Student: What is the target, and where does the binder sit?

Tutor: It is a DUF1905 domain-containing protein from Actinomycetes. The site spans several strands and their neighboring loops. Every structure and binding outcome here comes from computer models, not measurements.

Student: The target's sequence is: MIGIGLAVEFRTGCEGLGSVVVEWAFDGEVIEWRGPAPYFFVAMPEADSAELKEEARSLIYWGQIPVLVIIGGTEFRTALFPRGGRYLVPLKDAVRHAESIGEGDTVAVVLRPAPKGS

The starting design, a helical minibinder of 68 residues, is: NRAEEEDIEFQADFWLFAFKEGDEKAAAAVLREALRRADKRTRRRIYRKIKSIRDPNIAPYLKIFEEQ

Here is the predicted structure of the unmutated complex.
């Protein structure tokens, strides 16, 4: 007899607790925002963005979510920006240079909410 | 005009990102452009958001509102 097993465990920063860290993984095309200070982003898929918003609701500040991001071999902290139902991942110069990323490239992104000071 | 307001709000929110990164040039540029485009209500809203930050380094950016 098999019981129903949907186990969602939350990691709360305490070792030994049965918690699960929620991460999002997606591919996205690098785009340039042409503002007064041009910047590069990759957009999170809309469905993933909605899930992240619900998961990280308590962390939203100025509409932004603090995250830890992994692209290739580079790990970095940033804040996600909401735009058009999607969260944008800003790509600093240092990250783009480390991973040889250019506009129009597709990059594999892994990220999770990461409160400041954690 | 909703599109314009959304873009202005994005620029203002991006200001916070640039500020926290210590990118003073980018922070000043996006704030000035957002304020140039904003009507009085939007300018006041942006001012109140920035003023609420507990960081003395916001002072130079608050002065940008006085350039009008």
């Amino acid at each position: 007899m098999i019981g129903i097993g949907l186990a969602v465990e939350f990691r709360t920063g305490c070792e030994g607790l049965g918690s699960v860290v929620v991460e999002w993984a997606f591919d996205g095309e690098v785009i340039e925002w042409r503002g007064p200070a041009p910047y590069f982003f990759v957009a999170m898929p809309e469905a993933d963005s909605a899930e992240l918003k619900e998961e990280a609701r308590s962390l939203i500040y100025w509409g932004q979510i603090p995250v830890l991001v992994i692209i290739g071999g580079t790990e970095f902290r940033t804040a996600l920006f909401p735009r058009g139902g999607r969260y944008l991942v800003p790509l600093k110069d240092a990250v783009r240079h480390a991973e040889s990323i250019g506009e129009g490239d597709t990059v594999a992104v892994v990220l999770r909410p990461a409160p400041k000071g954690s | 005009n909703r599109a314009e307001e959304e873009d202005i709000e994005f620029q203002a929110d991006f200001w916070l990102f640039a500020f926290k990164e210590g990118d003073e040039k980018a922070a000043a540029a996006v704030l000035r452009e957002a304020l140039r485009r904003a009507d009085k209500r939007t300018r006041r809203r942006i001012y109140r958001k920035i003023k609420s930050i507990r960081d003395p380094n916001i002072a130079p950016y608050l002065k940008i509102f006085e350039e009008q």

The binder's Ala18, in helix 1, has no steady target contact, while Ile53, in helix 3, touches the target's Trp62. If we changed Ala18 to Leu and Ile53 to Val, would binding suffer?

Tutor: No, predicted binding improves, making this variant the incumbent, our best design so far. Leu18 reaches the target's Tyr39, and Val53 still meets Trp62. The longer side chain at 18 may explain the gain, but the changes come together, so neither can take the credit.

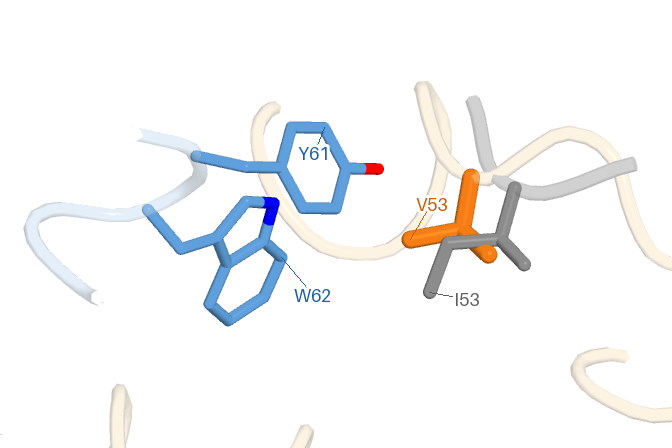
Ile53 to Val near the target's Tyr61 and Trp62, with the old side chain gray, the new one orange and target residues blue. These views use one predicted model apiece and draw its polar contacts as dashes; the text counts only contacts that most of the models share.

Student: Ile50, in the binder's helix 3, also rests against the target's Trp62. Would Ile50 to Pro be a step backward?

Tutor: Yes, predicted binding worsens sharply, and no reliable bound arrangement emerges. Proline lacks the backbone NH that helices use for hydrogen bonding, so it probably disrupts helix 3.

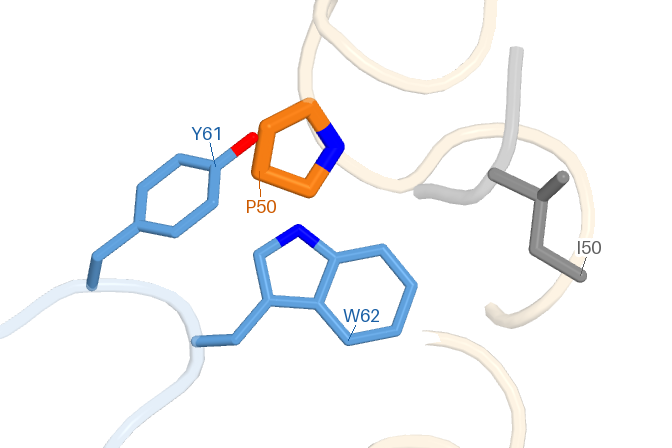
Ile50 to Pro, overlaid on the earlier design's pose, with the target's Tyr61 and Trp62.

Student: In helix 2, the binder's Ala29 touches the target's Pro36. Does Ala29 to Met gain or lose affinity against the incumbent?

Tutor: Neither; predicted affinity is about the same, so Ala29 stays. Methionine meets the same loop proline, and its extra length apparently finds nothing more to hold.

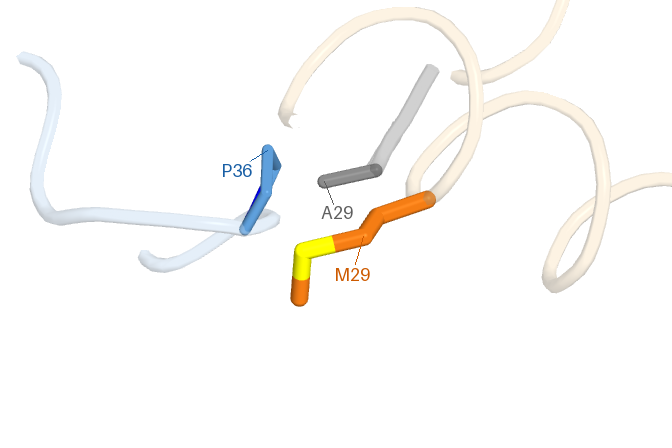
Ala29 to Met beside the target's Pro36.

Student: Glu21, in the binder's helix 1, forms a salt bridge with the target's Lys92. Is Glu21 to Pro an upgrade or a downgrade?

Tutor: A large predicted downgrade, and the binder can no longer be placed with confidence. Proline removes the charge and probably distorts the helix that supplies most of the interface.

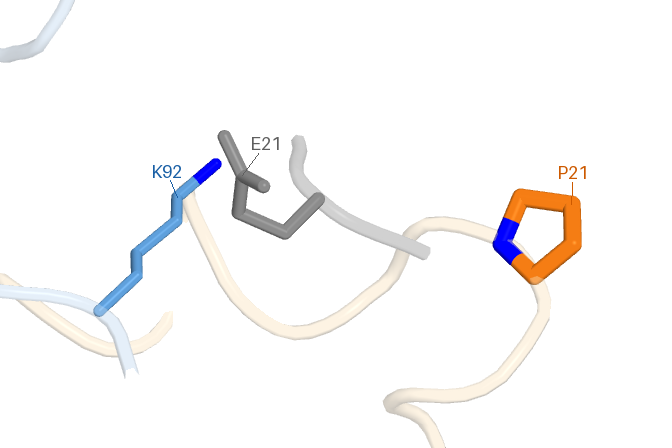
Glu21 to Pro, overlaid on the earlier design's pose, with the target's Lys92.

Student: The binder's Phe17, in helix 1, lies against the target's Phe81 and Pro90. What's the verdict on Phe17 to Gln?

Tutor: Indifferent: no real change in predicted binding, so Phe17 remains. Glutamine keeps Phe81, gives up Pro90 and hydrogen-bonds to the target's Thr78. That polar contact may offset the lost hydrophobic one.

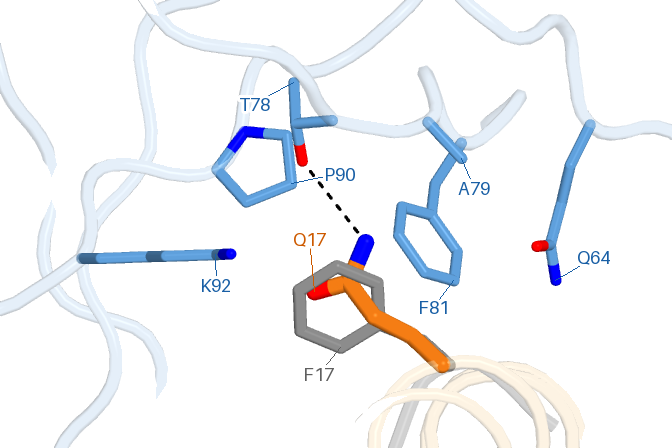
Phe17 to Gln among the target's Thr78, Phe81 and Pro90.

Student: Ala12, in the binder's helix 1, only grazes the target's Trp62. Would Ala12 to Trp tighten or loosen the grip?

Tutor: Loosen it, the prediction says, so Ala12 stays. The new ring does reach Trp62, but the binder's Asp13 and Trp15 lose contact with that residue, and its Gln11 leaves the target's Trp33. Despite some gains elsewhere, the bulk seems to displace useful neighbors.

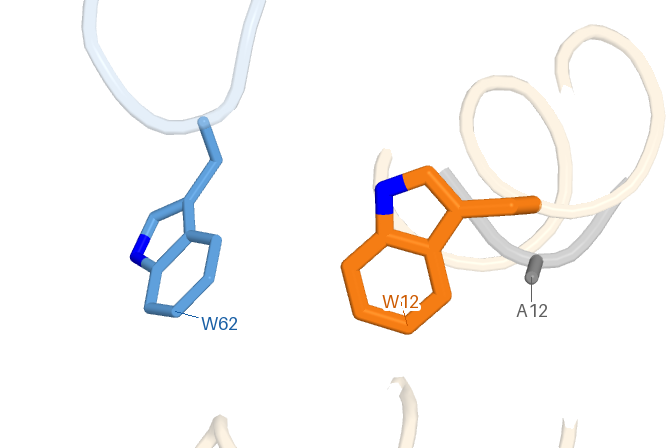
Ala12 to Trp beside the target's Trp62.

Student: The binder's Asp7, in helix 1, makes a salt bridge with the target's Arg83. If we changed Asp7 to Glu, would binding suffer?

Tutor: No, it is expected to improve, and Glu7 joins the incumbent. It keeps the salt bridge and adds a hydrogen bond to the target's Trp33. An extra methylene probably lets the carboxylate reach both partners.

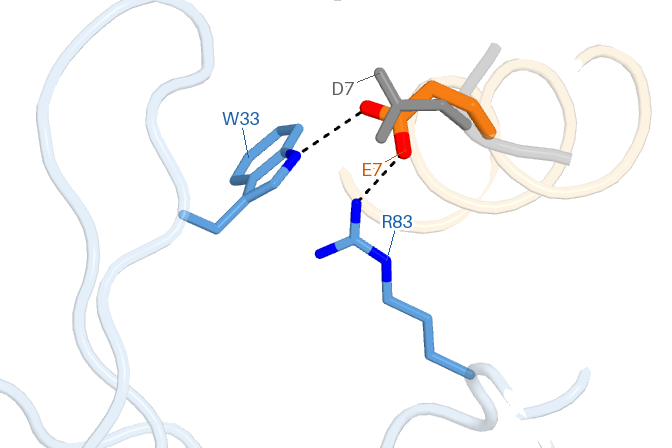
Asp7 to Glu with the target's Trp33 and Arg83.

Student: Further along that helix, Asp13 touches the target's Trp62 and hydrogen-bonds through its backbone to the target's Gln64. Would Asp13 to Gln be a step backward?

Tutor: No, a predicted step forward, and the incumbent takes Gln13. It keeps those contacts, hydrogen-bonds to the backbone of Trp62, and reaches the target's Phe81 and Pro82. A longer, neutral amide likely suits this partly nonpolar spot, and it can donate a hydrogen bond where a carboxylate cannot.

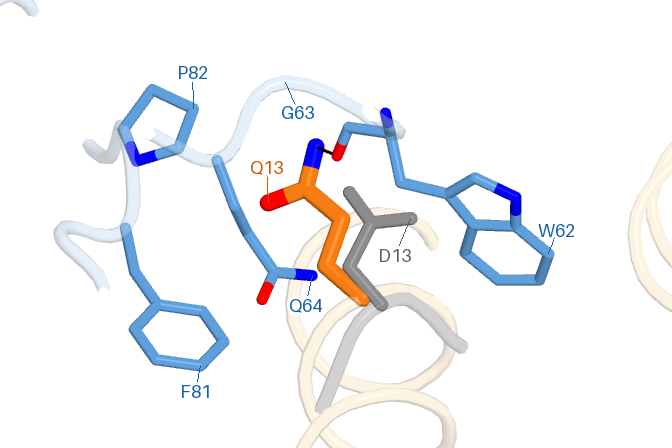
Asp13 to Gln among the target's Trp62, Gln64, Phe81 and Pro82.

Student: Like Gln13, the binder's Trp15 touches the target's Trp62. Is Gln13 to Tyr together with Trp15 to Phe an upgrade or a downgrade?

Tutor: A steep downgrade in modelled binding, so neither is kept. Tyr13 retains the surrounding contacts and adds the target's Gly63, but loses the hydrogen bond to Trp62's backbone. Phe15 makes no lasting contact with the target. Either loss could matter, and this variant cannot separate them.

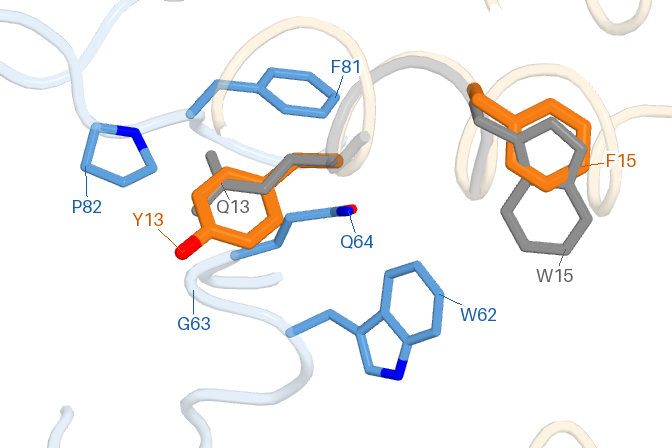
Gln13 to Tyr and Trp15 to Phe near the target's Trp62, Gly63, Gln64, Phe81 and Pro82.

Student: Back to the binder's Ile50, against the target's Trp62. Does Ile50 to Leu gain or lose affinity?

Tutor: It loses a great deal of predicted affinity, so Ile50 stays. Leucine only brushes Trp62. Its different branching may fit poorly within the binder, but that small shift in contact hardly explains so large a drop.

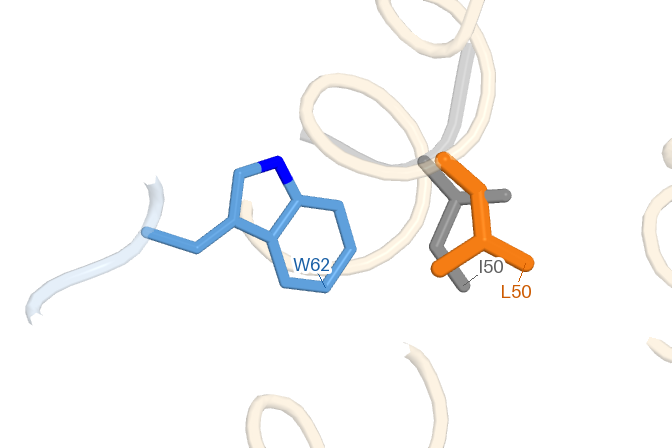
Ile50 to Leu beside the target's Trp62.

Student: The binder's Phe17 meets the target's Phe81 and Pro90, and Val30, in helix 2, meets the target's Pro36. What's the verdict on Phe17 to Val with Val30 to Arg?

Tutor: Unfavorable: much weaker predicted binding, and the incumbent stands. Val17 keeps only Phe81, while Arg30 shifts to the target's Tyr39 and hydrogen-bonds to the backbone of its Pro38. The binder's Trp15 also loses Trp62, and its Glu21 trades the Lys92 salt bridge for a hydrogen bond to the target's Thr78. The interface seems unsettled, though neither change can be blamed alone.

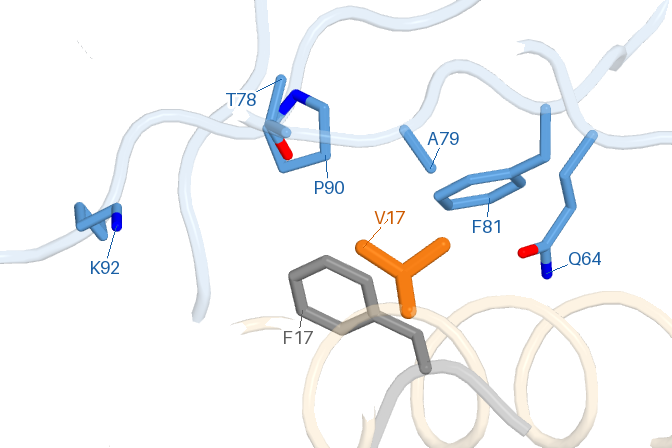
Phe17 to Val among the target's Thr78, Phe81, Pro90 and Lys92.

Student: The binder's Leu18 rests on the target's Tyr39. Would Leu18 to Lys tighten or loosen the grip?

Tutor: Tighten it, by prediction, so Lys18 enters the incumbent. It still lies against Tyr39. Elsewhere, the binder's Gln13 settles against the target's Gln64 and its Phe17 against Ala79, while Gln13 and Ile50 lose packing with Trp62. Lysine may cover the ring with its carbon chain while leaving its charge in water, but the contacts offer no clear explanation.

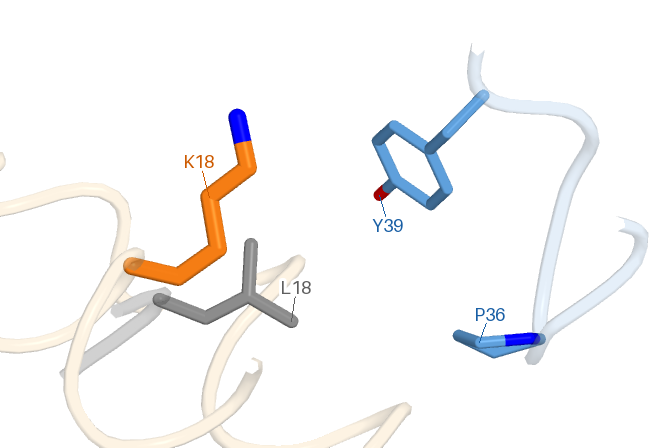
Leu18 to Lys near the target's Pro36 and Tyr39.

Student: The binder's Val53 now only skims the target's Tyr61 and Trp62. If we changed Val53 to Leu, would binding suffer?

Tutor: No, it is predicted to hold steady, and Val53 stays. Leucine makes fuller contact with both rings, which suggests that extra packing here adds little.

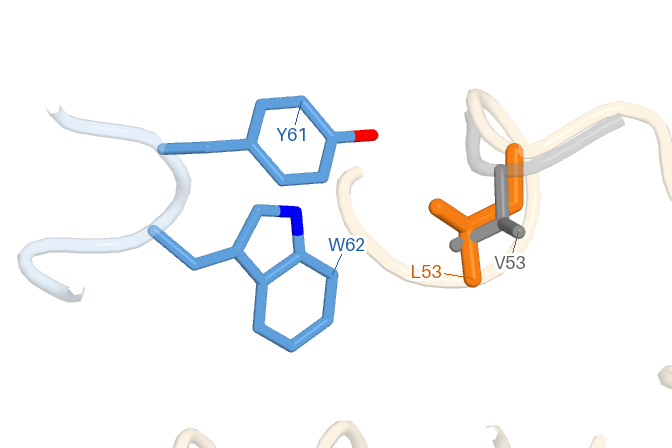
Val53 to Leu with the target's Tyr61 and Trp62.

Student: Lys20, in the binder's helix 1, has just a glancing contact with the target's Tyr61. Would Lys20 to Arg be a step backward?

Tutor: More like standing still in predicted binding, so Lys20 remains. Arginine lies against Tyr61 but also sits near the target's Lys116, and repulsion between the positive charges may cancel the benefit.

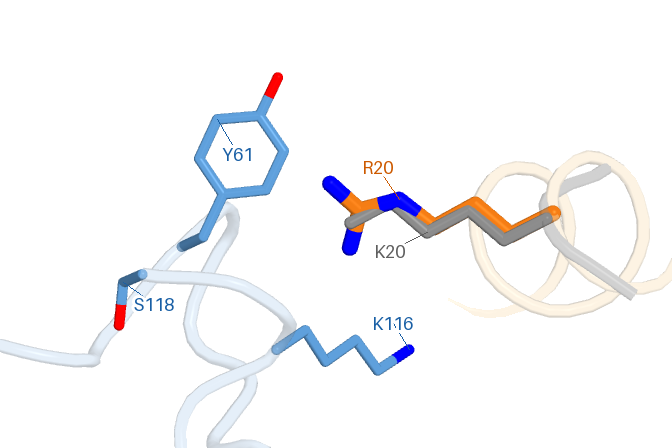
Lys20 to Arg near the target's Tyr61, Lys116 and Ser118.

Student: The binder's Phe10, in helix 1, nestles among the target's Trp33, Phe41, Phe81, Arg83 and Leu88. Its Lys49, in helix 3, touches the target's Trp62. Does Phe10 to Tyr with Lys49 to Arg gain or lose affinity?

Tutor: It loses heavily in computed affinity, and both changes are dropped. Arg49 still meets Trp62, but Tyr10 loses Phe41 and Leu88. A hydroxyl may be unwelcome in that hydrophobic pocket, although the pairing leaves the cause open.

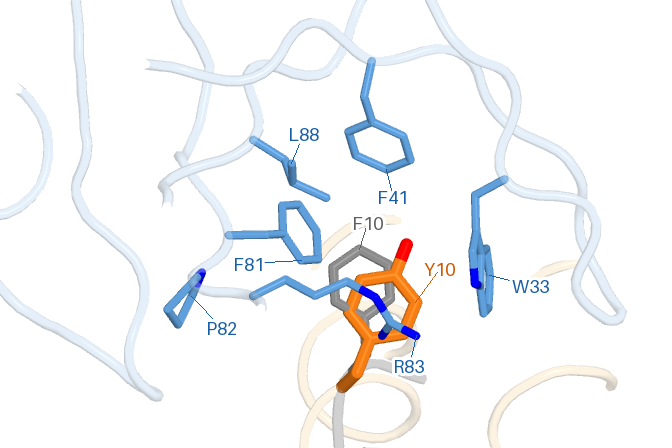
Phe10 to Tyr among the target's Trp33, Phe41, Phe81, Arg83 and Leu88.

Student: The binder's Glu7 bonds to the target's Trp33 and Arg83. Is Glu7 to Ile an upgrade or a downgrade?

Tutor: A major predicted downgrade, so Glu7 stays. Isoleucine scarcely reaches Arg83 and can form neither the salt bridge nor the hydrogen bond. Together with the aspartate result, this suggests that both charge and reach matter.

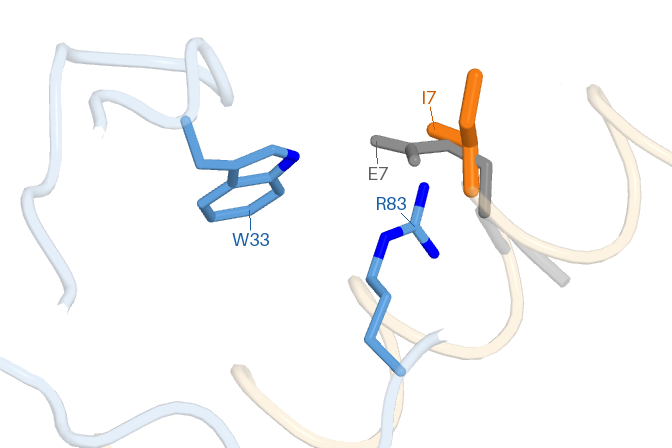
Glu7 to Ile with the target's Trp33 and Arg83.

Student: Phe14, in the binder's helix 1, sits among the target's Trp33, Tyr39, Phe41 and Phe81. What's the verdict on Phe14 to Ala?

Tutor: Unfavorable: predicted binding is far weaker. Alanine still touches Trp33 and Tyr39, even gaining a backbone hydrogen bond to the latter, but misses Phe41 and Phe81. The binder also loses its hydrogen bonds from Glu7 to Trp33 and from Gln13 to Gln64. A methyl group probably leaves this aromatic hollow underfilled.

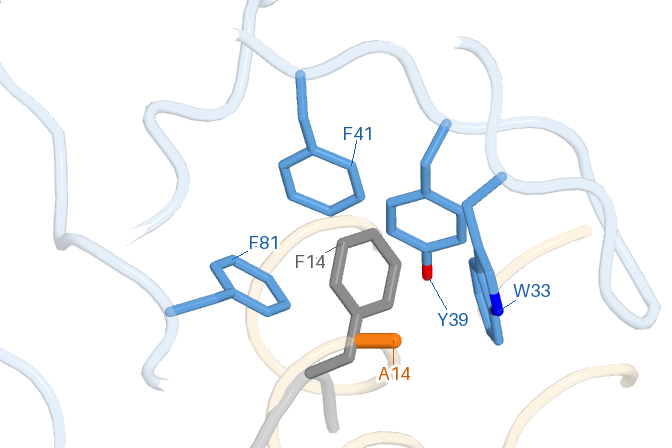
Phe14 to Ala among the target's Trp33, Tyr39, Phe41 and Phe81.

Student: So the incumbent keeps Phe14 against those rings. Would Phe14 to Trp tighten or loosen the grip?

Tutor: Likely neither; modelled binding is about the same, and Phe14 stays. Tryptophan keeps the same aromatic partners and adds the target's Pro90. The hollow seems to need a ring, with no clear reward for a larger one.

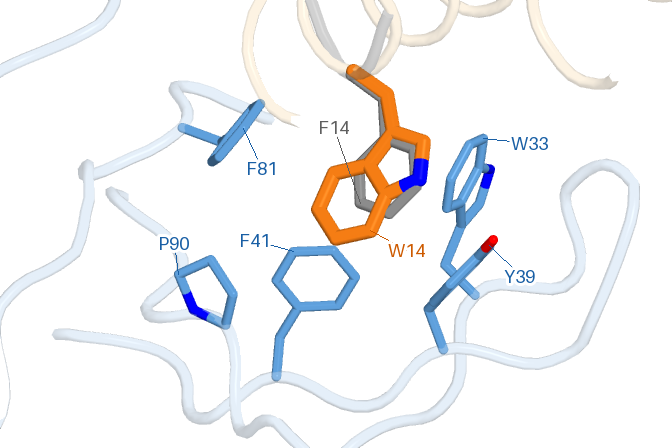
Phe14 to Trp among the target's Trp33, Tyr39, Phe41, Phe81 and Pro90.

Student: Which design comes out best overall?

Tutor: The one carrying Asp7 to Glu, Asp13 to Gln, Ala18 to Lys by way of Leu, and Ile53 to Val. It is predicted to bind far better than the start, with a confidently modelled interface.

Its sequence is: NRAEEEEIEFQAQFWLFKFKEGDEKAAAAVLREALRRADKRTRRRIYRKIKSVRDPNIAPYLKIFEEQ

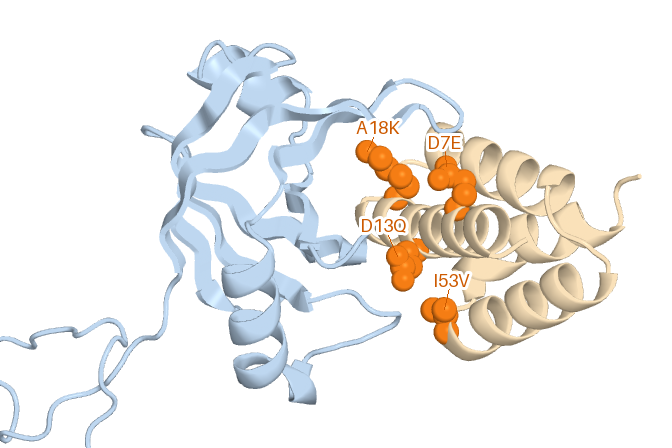
The final complex, with the target pale blue, the binder pale orange and the side chains that differ from the start as orange spheres.

Student: What does this target want from a binder?

Tutor: The predictions favor an interface carried by helix 1, with aromatic side chains set into the hydrophobic face of the target's strands: Phe at binder position 10, and Phe or Trp at 14. Around them, they favor long polar side chains: Glu at 7 for the target's Arg83 and Trp33, Gln at 13 for the backbone of its Trp62, and Lys at 18 along its Tyr39. They also support keeping the binder's Trp15 against Trp62, and Ile at 50 nearby.

Binder position 17 accepts Phe or Gln, while the larger side chains tried at 20, 29 and 53 bring no clear predicted gain. The predictions argue against prolines in the helices, a bulky ring at 12, a tiny residue at 14, Leu at 50, and a hydrophobic replacement for the acid at 7.